The site on this cation transporter poses a mixed chemical problem. Its β-strands expose arginine and lysine alongside hydrophobic side chains, and an adjoining loop carries isoleucine and valine. A binder has to cover nonpolar surface while accommodating the positive charges around it.

Target sequence: MIKTEDIINIAGYFTIIAHTPGRLRVRVNPKIKNESENISIEDIENLPSKINGIKNIKINKIVASVTITYDPHVFKPQVWEDLINKQNLDEITEIINNLAKEVM

Starting design, a 75-residue helical minibinder: SEEEELEAAALDAFLDAMDSVQDRYEASGDLEELAAAVEAVYDFFRRIFESLGFESAYEQQREMYEAYQEWFRNN

Predicted starting complex, target first:
Amino acid sequence: MIKTEDIINIAGYFTIIAHTPGRLRVRVNPKIKNESENISIEDIENLPSKINGIKNIKINKIVASVTITYDPHVFKPQVWEDLINKQNLDEITEIINNLAKEVM
Amino acid sequence: SEEEELEAAALDAFLDAMDSVQDRYEASGDLEELAAAVEAVYDFFRRIFESLGFESAYEQQREMYEAYQEWFRNN
């Protein structure tokens, strides 16, 4: 089971390429492979079924990019910005935990 | 700014092209076709970024090309 702390750790490997409400594209630092004991690619691909508001995740392994499509009325765009920039993490953790509960 | 938005849109177009390249490779399994497509897309957009002075897009694209080279070594 993927935990919110795992999501926060993974987000530390992301660099925002483009972000509009509902669509986020990031470049992924290849050192993310060091997290493979905790998180698989399949875990990331299954996030739409685990976190309310995430609609789709497209991973391009060839260029190390991830495109996340989400409902910006449920998962606010600023939450993504804060998560990736590691700001307001207490609040972000609570938000993500609540979004995860909504699909259980 | 308008220039930053245009740069972001151009980089977004590069990523869309690379997503299409991956999708075709997943369907065909043809590694030689993949390599040719990556080089063509990369070269096309690199020239655009260089000629327009889109330095951030150029650097992002270079990082992604390096990721591709690493992926290629492992496949």

All structures here are computed, and every effect on binding is a judgment drawn from a modelled interface rather than a measurement.

At the start, the binder's first helix sets Asp12, Asp16, Asp19 and Asp23 against the target's Arg23, Arg25 and Lys58, with Leu11 and Leu15 on target Ile17. The third helix reaches target Arg27 and the loop residues Ile62 and Val63. Each variant is made from the working design, the best so far, and compared with it.

## Variant 1: Y68F

Tyr68, in the binder's third helix, rests against target Ile62 and shares a backbone hydrogen bond with it. Removing its hydroxyl is predicted to impair binding. Phe68 still touches Ile62, and binder Glu63 gains a salt bridge to target Arg27, but the backbone bond disappears. Since the hydroxyl did not form that bond, its influence is probably indirect.

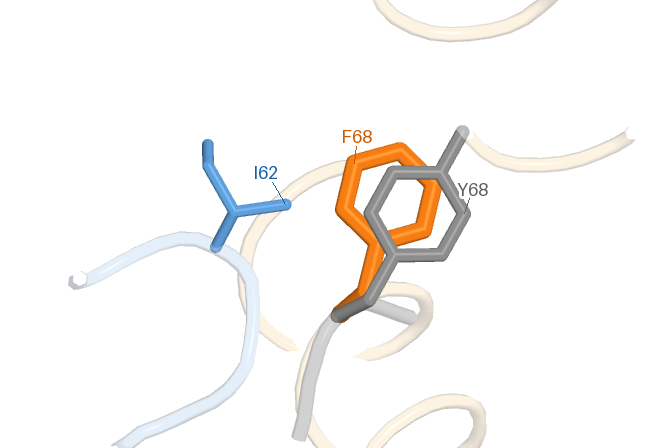
Y68F beside target Ile62, with the old side chain gray, the new one orange and target residues blue. Throughout, dashed lines are the polar contacts of just the one model drawn; the text goes by what most predictions agree on, which may be fewer bonds.

## Variant 2: Q22N+M64A+N74E

Binder Gln22 hydrogen-bonds to the backbone of target Ile59 and Lys61, Met64 touches target Ile17, Arg27 and Val63, and Asn74 has no stable partner. Predicted binding is far weaker with the three mutations. The binder cannot be placed reliably, so there are no contacts to interpret, and no single mutation can be blamed.

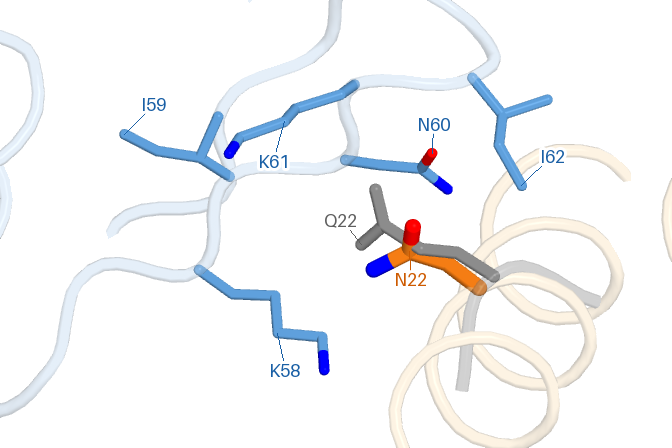
Q22N with the target stretch from Lys58 to Ile62.

## Variant 3: W71Y

Trp71, late in the third helix, lies against target Ile62. With tyrosine there, the design is expected to be a weaker binder. The pose shifts, and Tyr71 meets target Pro30 instead. The larger tryptophan ring may help hold this helix in place on the loop.

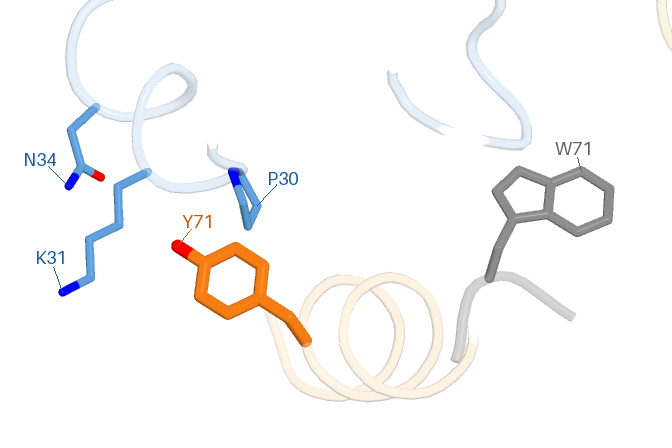
W71Y near target Pro30, Lys31 and Asn34, with the old binder laid onto the new pose.

## Variant 4: L15Y

Leu15, in the first helix, contacts target Ile17 and Arg25. Tyrosine leaves predicted binding about the same and is not adopted. Its ring also reaches target Val63 and Ser65, but the third helix loses contacts, including Tyr68's backbone bond. The gains and losses may cancel.

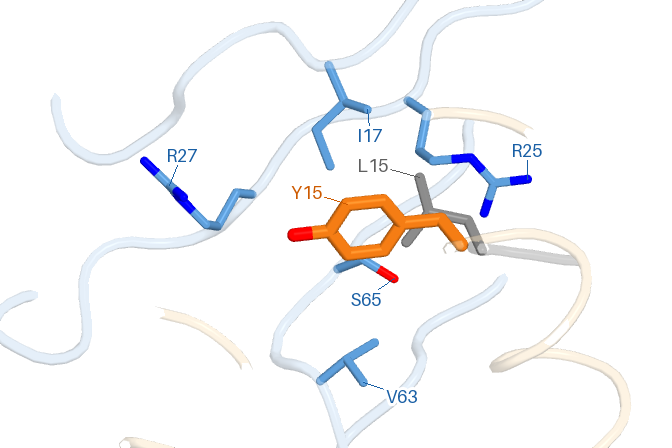
L15Y among target Ile17, Arg25, Arg27, Val63 and Ser65.

## Variant 5: L15D+M64E+W71E

Acids replace three hydrophobic binder residues: Leu15 and Met64, which share target Ile17, and Trp71, which covers target Ile62. The combination is predicted to be very harmful. In a shifted pose, Asp15 bonds to target Arg27 and Ser65, Glu64 has no steady contact, and Glu71 lies by target Pro30. Lost nonpolar packing probably outweighs the new polar bonds, though the mutations' effects cannot be separated.

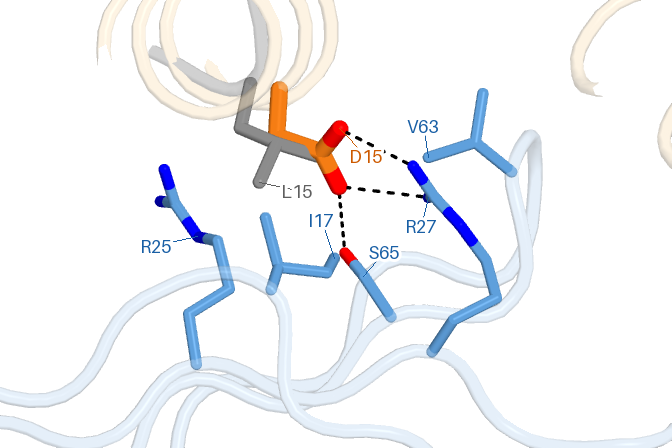
L15D with target Ile17, Arg25, Arg27, Val63 and Ser65.

## Variant 6: E70F

Glu70, in the third helix, only grazes target Lys33. Phenylalanine here weakens predicted binding. The ring settles against Lys33, but the binder moves, taking its Leu34 off target Ile62 and its Gln60 and Glu63 off target Arg27. A new peripheral contact seems to compete with the existing fit.

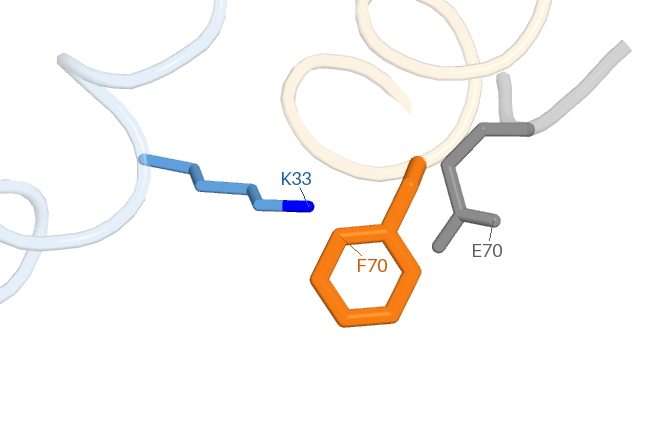
E70F beside target Lys33, with the old binder superimposed on the new pose.

## Variant 7: D16W

Asp16, in the first helix, forms salt bridges with target Arg23 and Arg25. The tryptophan variant is inferior by the score. Trp16 hardly reaches either arginine, and binder Gln60 loses its hydrogen bond to target Arg27. Bulk appears to be a poor substitute for charge pairing here.

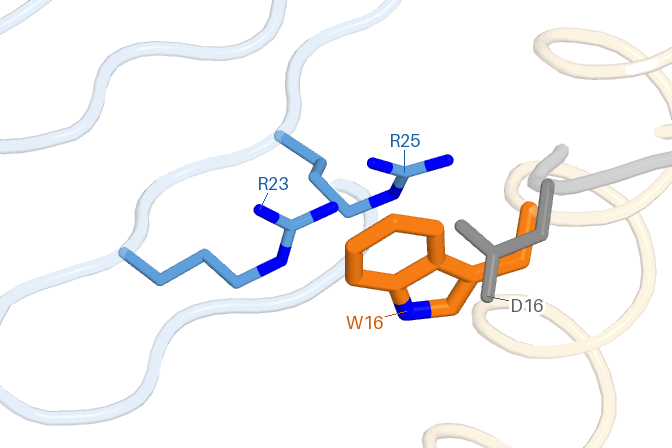
D16W with target Arg23 and Arg25.

## Variant 8: W71F

Binder Trp71, on target Ile62, now becomes phenylalanine. This is predicted to impair binding. The pose shifts, Phe71 lands on target Lys33 and Ser36, and binder Leu11 and Leu34 lose their hydrophobic contacts. Both smaller aromatics leave Ile62, suggesting that tryptophan's size or shape matters. The starting sequence remains the working design.

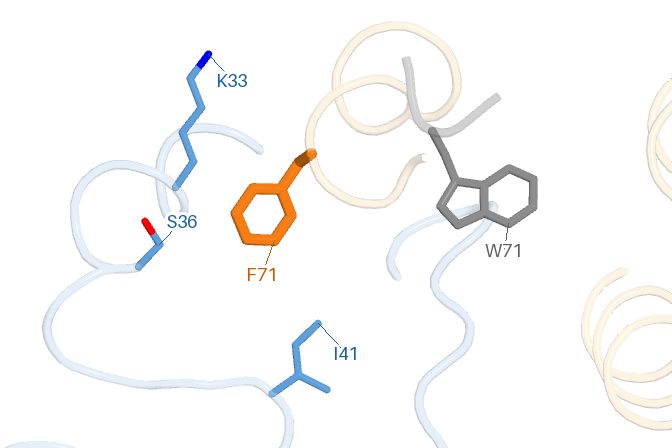
W71F near target Lys33, Ser36 and Ile41, with the old binder laid onto the new pose.

## Variant 9: A8E+L15Y+A67N

In the binder, Ala8 has no lasting contact, Leu15 touches target Ile17 and Arg25, and Ala67 touches target Val63. Together the mutations are predicted to improve binding, and all three enter the working design.

Glu8 reaches target Ala18, Tyr15 adds Val63 and Ser65, and Asn67 brushes Pro30. Broader coverage by the first helix may offset contacts lost from the third. L15Y alone was neutral, so the gain seems to need at least one of its companions.

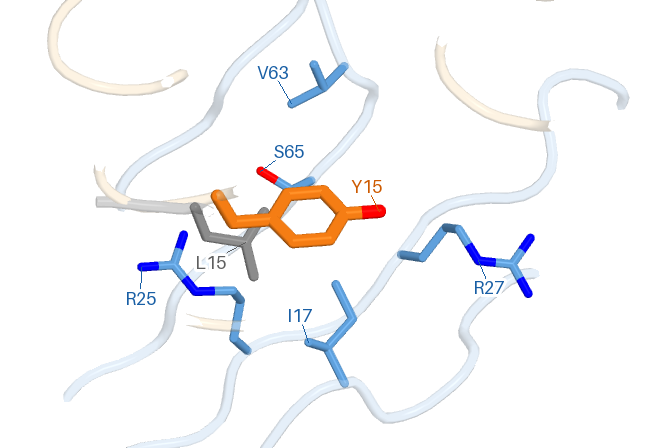
L15Y, one of three mutations, with target Ile17, Arg25, Arg27, Val63 and Ser65.

## Variant 10: Y15E

Binder Tyr15 spans target Ile17, Arg25, Val63 and Ser65. Predicted binding is weaker with glutamate. Glu15 forms a salt bridge with target Arg27 and a hydrogen bond with Ser65, but gives up Val63. In this setting, those bonds may not repay the cost of partly burying a charge.

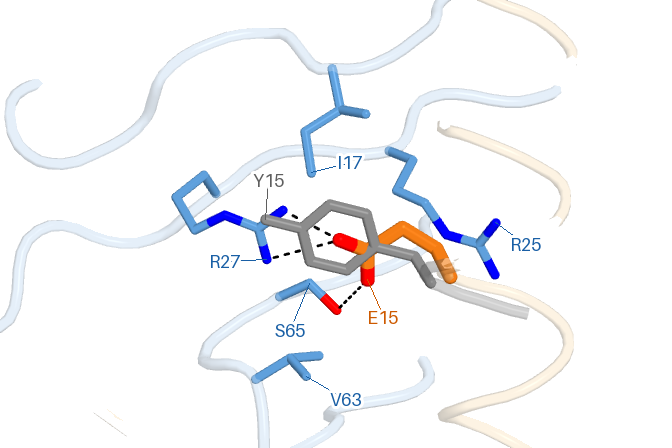
Y15E among target Ile17, Arg25, Arg27, Val63 and Ser65.

## Variant 11: E8K

Glu8, early in the first helix, leans on target Ala18. Reversing its charge is predicted to be harmless but brings no gain, so glutamate stays. Lys8 finds no steady partner, which suggests that neither the negative charge nor this contact is essential.

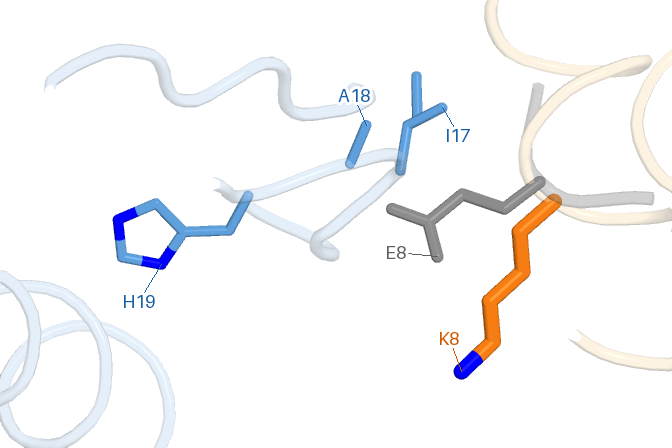
E8K beside target Ile17, Ala18 and His19.

## Variant 12: M64A

In the working design, Met64 of the third helix touches only target Val63. The alanine variant is expected to be a stronger binder and is carried forward.

Binder Ala64 keeps the Val63 contact, Asn67 now meets target Val63 and Ala64, and Tyr68 regains its backbone bond to target Ile62. The shorter side chain probably lets the helix seat better against the loop. The same mutation was part of variant 2, so a poor combination need not condemn each of its members.

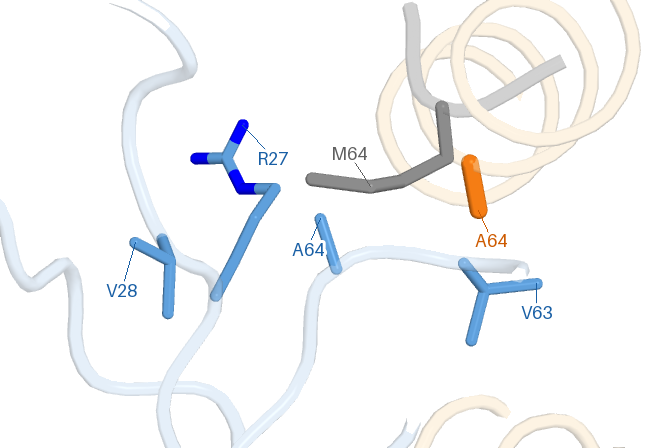
M64A with the target's Arg27, Val28, Val63 and Ala64.

## Variant 13: Q22N

Gln22, in the first helix, bonds to the backbone of target Ile59 and Lys61 while touching Asn60 and Ile62. Shortening it barely changes predicted binding, and glutamine is retained. Asn22 keeps the packing but loses both bonds. Binder Asn67 gains bonds to the backbone of target Lys61 and Ile62, which may compensate.

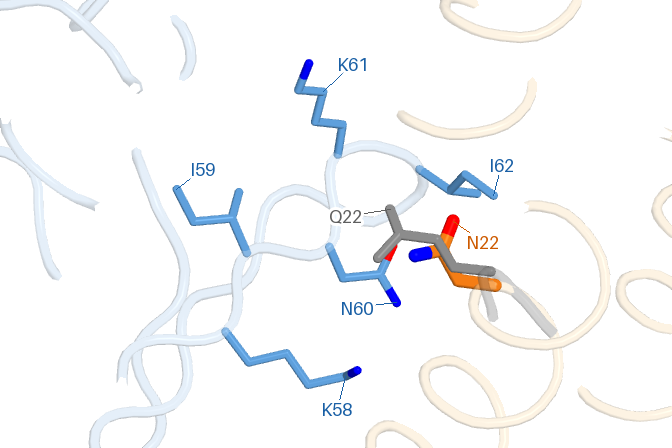
Q22N alongside target Lys58, Ile59, Asn60, Lys61 and Ile62.

## Variant 14: Y15D

Aspartate replaces binder Tyr15 and its ring over target Ile17, Arg25, Val63 and Ser65. Predicted binding holds about level, and tyrosine stays. Asp15 touches Arg25 and pairs with target Arg27, which binder Glu63 releases. New bonds from binder Asp12 and Gln60 may balance the lost packing. The working design has changed since Y15E, so the two acids are not directly comparable.

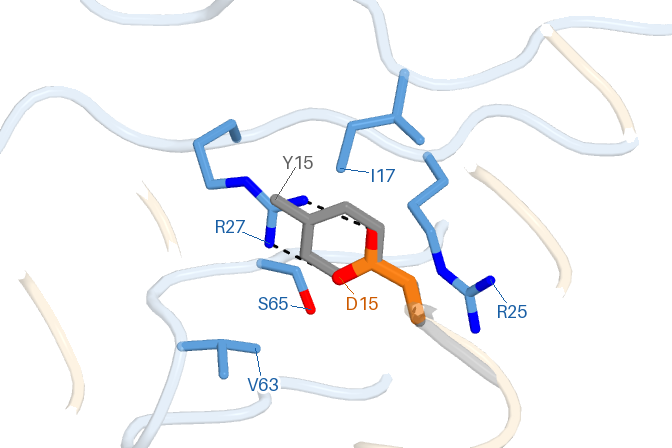
Y15D with target Ile17, Arg25, Arg27, Val63 and Ser65.

## Variant 15: Y15W+Q22S+D23E

Along the first helix, Tyr15 covers the patch around target Ile17, Gln22 bonds to the target backbone, and Asp23 pairs with target Lys58. This variant is far inferior by the score. Trp15 and Glu23 keep the old partners, while Ser22 trades the backbone bonds for one to target Asn60. Binder Glu8 and Leu11 lose their contacts, hinting that the combination loosens the start of the helix.

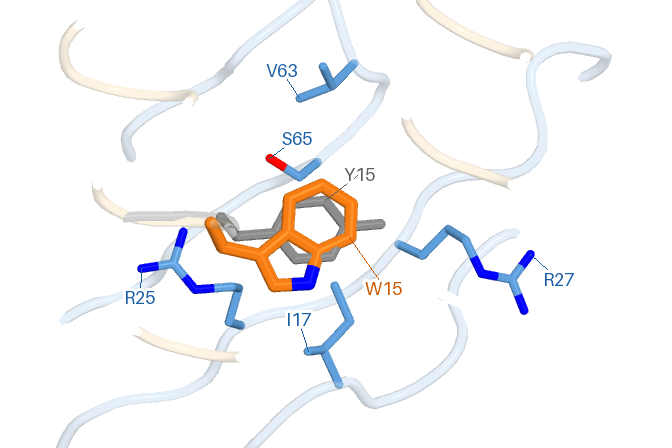
Y15W among target Ile17, Arg25, Arg27, Val63 and Ser65.

## Variant 16: E8F

Binder Glu8 now touches target Ala18 and bonds to the backbone of His19. Phenylalanine is predicted to impair binding severely. It only skims target Ile17 and Ala18, and the pose shifts, separating binder Leu11 from Ile17 and binder Ala64 from target Val63. Since lysine was tolerated earlier, the bulky nonpolar ring is a likelier cause than the lost charge.

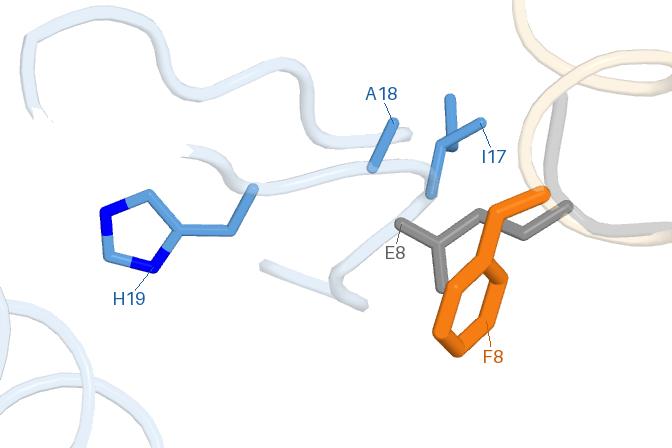
E8F near target Ile17, Ala18 and His19.

## Variant 17: Q60F

Gln60, in the third helix, makes only glancing contact with target Ile17 and Arg27 at this stage. Phenylalanine is predicted to be helpful and joins the working design.

The ring lies across target Thr15, Ile17 and Arg27, and binder Asn67 gains bonds to the backbone of target Lys61 and Ile62. An aromatic face suits both isoleucine and the flat end of arginine, so it probably covers surface that glutamine left exposed.

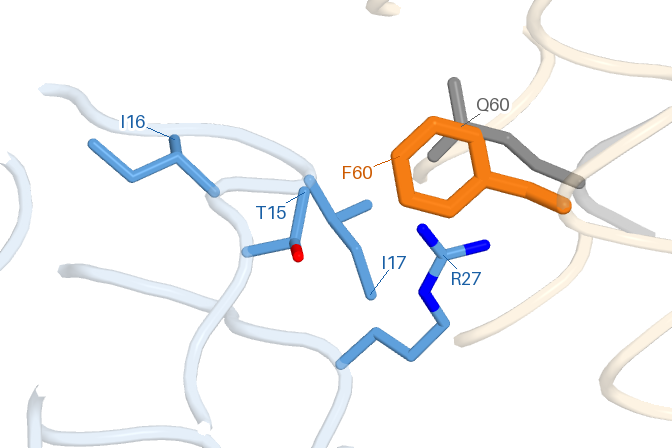
Q60F with target Thr15, Ile16, Ile17 and Arg27.

## Variant 18: E63K

Glu63, in the third helix, forms a salt bridge with target Arg27. With lysine, predicted binding is essentially unchanged, and the mutation is not kept. Lys63 rests against Arg27 despite their like charges. The salt bridge evidently contributes little, perhaps because water screens it.

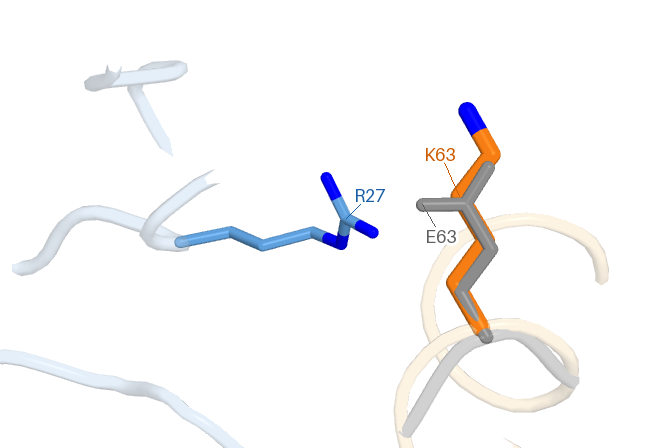
E63K beside target Arg27.

## What the target wants

The best design comes from variant 17 and carries A8E+L15Y+Q60F+M64A+A67N. Its predicted binding is far stronger than the starting design's, and its interface is modelled with confidence.

Final sequence: SEEEELEEAALDAFYDAMDSVQDRYEASGDLEELAAAVEAVYDFFRRIFESLGFESAYEFQREAYENYQEWFRNN

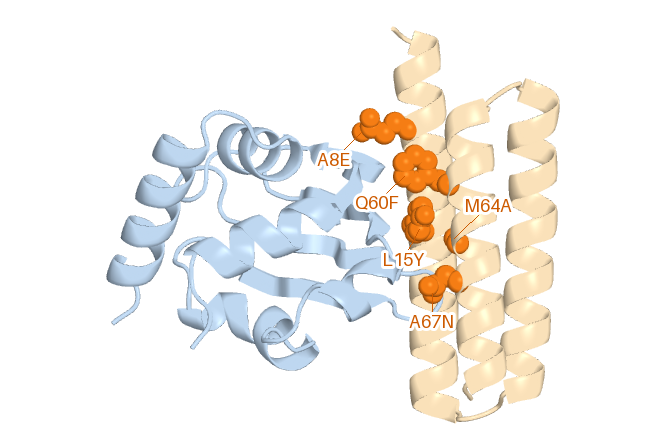
The final complex, with the target pale blue, the binder pale orange and side chains that differ from the start as orange spheres.

On the binder's first helix, the predictions favor acids facing target Arg23, Arg25 and Lys58. Asp16 has the most direct support, while the case for Asp12, Asp19 and Asp23 rests on their modelled contacts. Leu11 and Tyr15 cover target Ile17, although leucine and aspartate each matched tyrosine at position 15 in the settings tried. Position 22 accepts either amide side chain, and position 8 takes a long polar one of either charge.

On the third helix, the predictions favor phenylalanine at 60 over target Ile17 and Arg27, a small residue at 64 against target Val63, and Tyr68 and Trp71 on target Ile62. Asn67 bonds to that loop's backbone, whereas the charge at 63 matters little.

They disfavor smaller aromatics at binder position 71, phenylalanine at 8, 68 or 70, tryptophan in place of Asp16, and exchanging several hydrophobic contacts for acids at once. Every variant that shifted the pose had weaker predicted binding, so the most promising additions are those that preserve the existing fit on the strands and loop.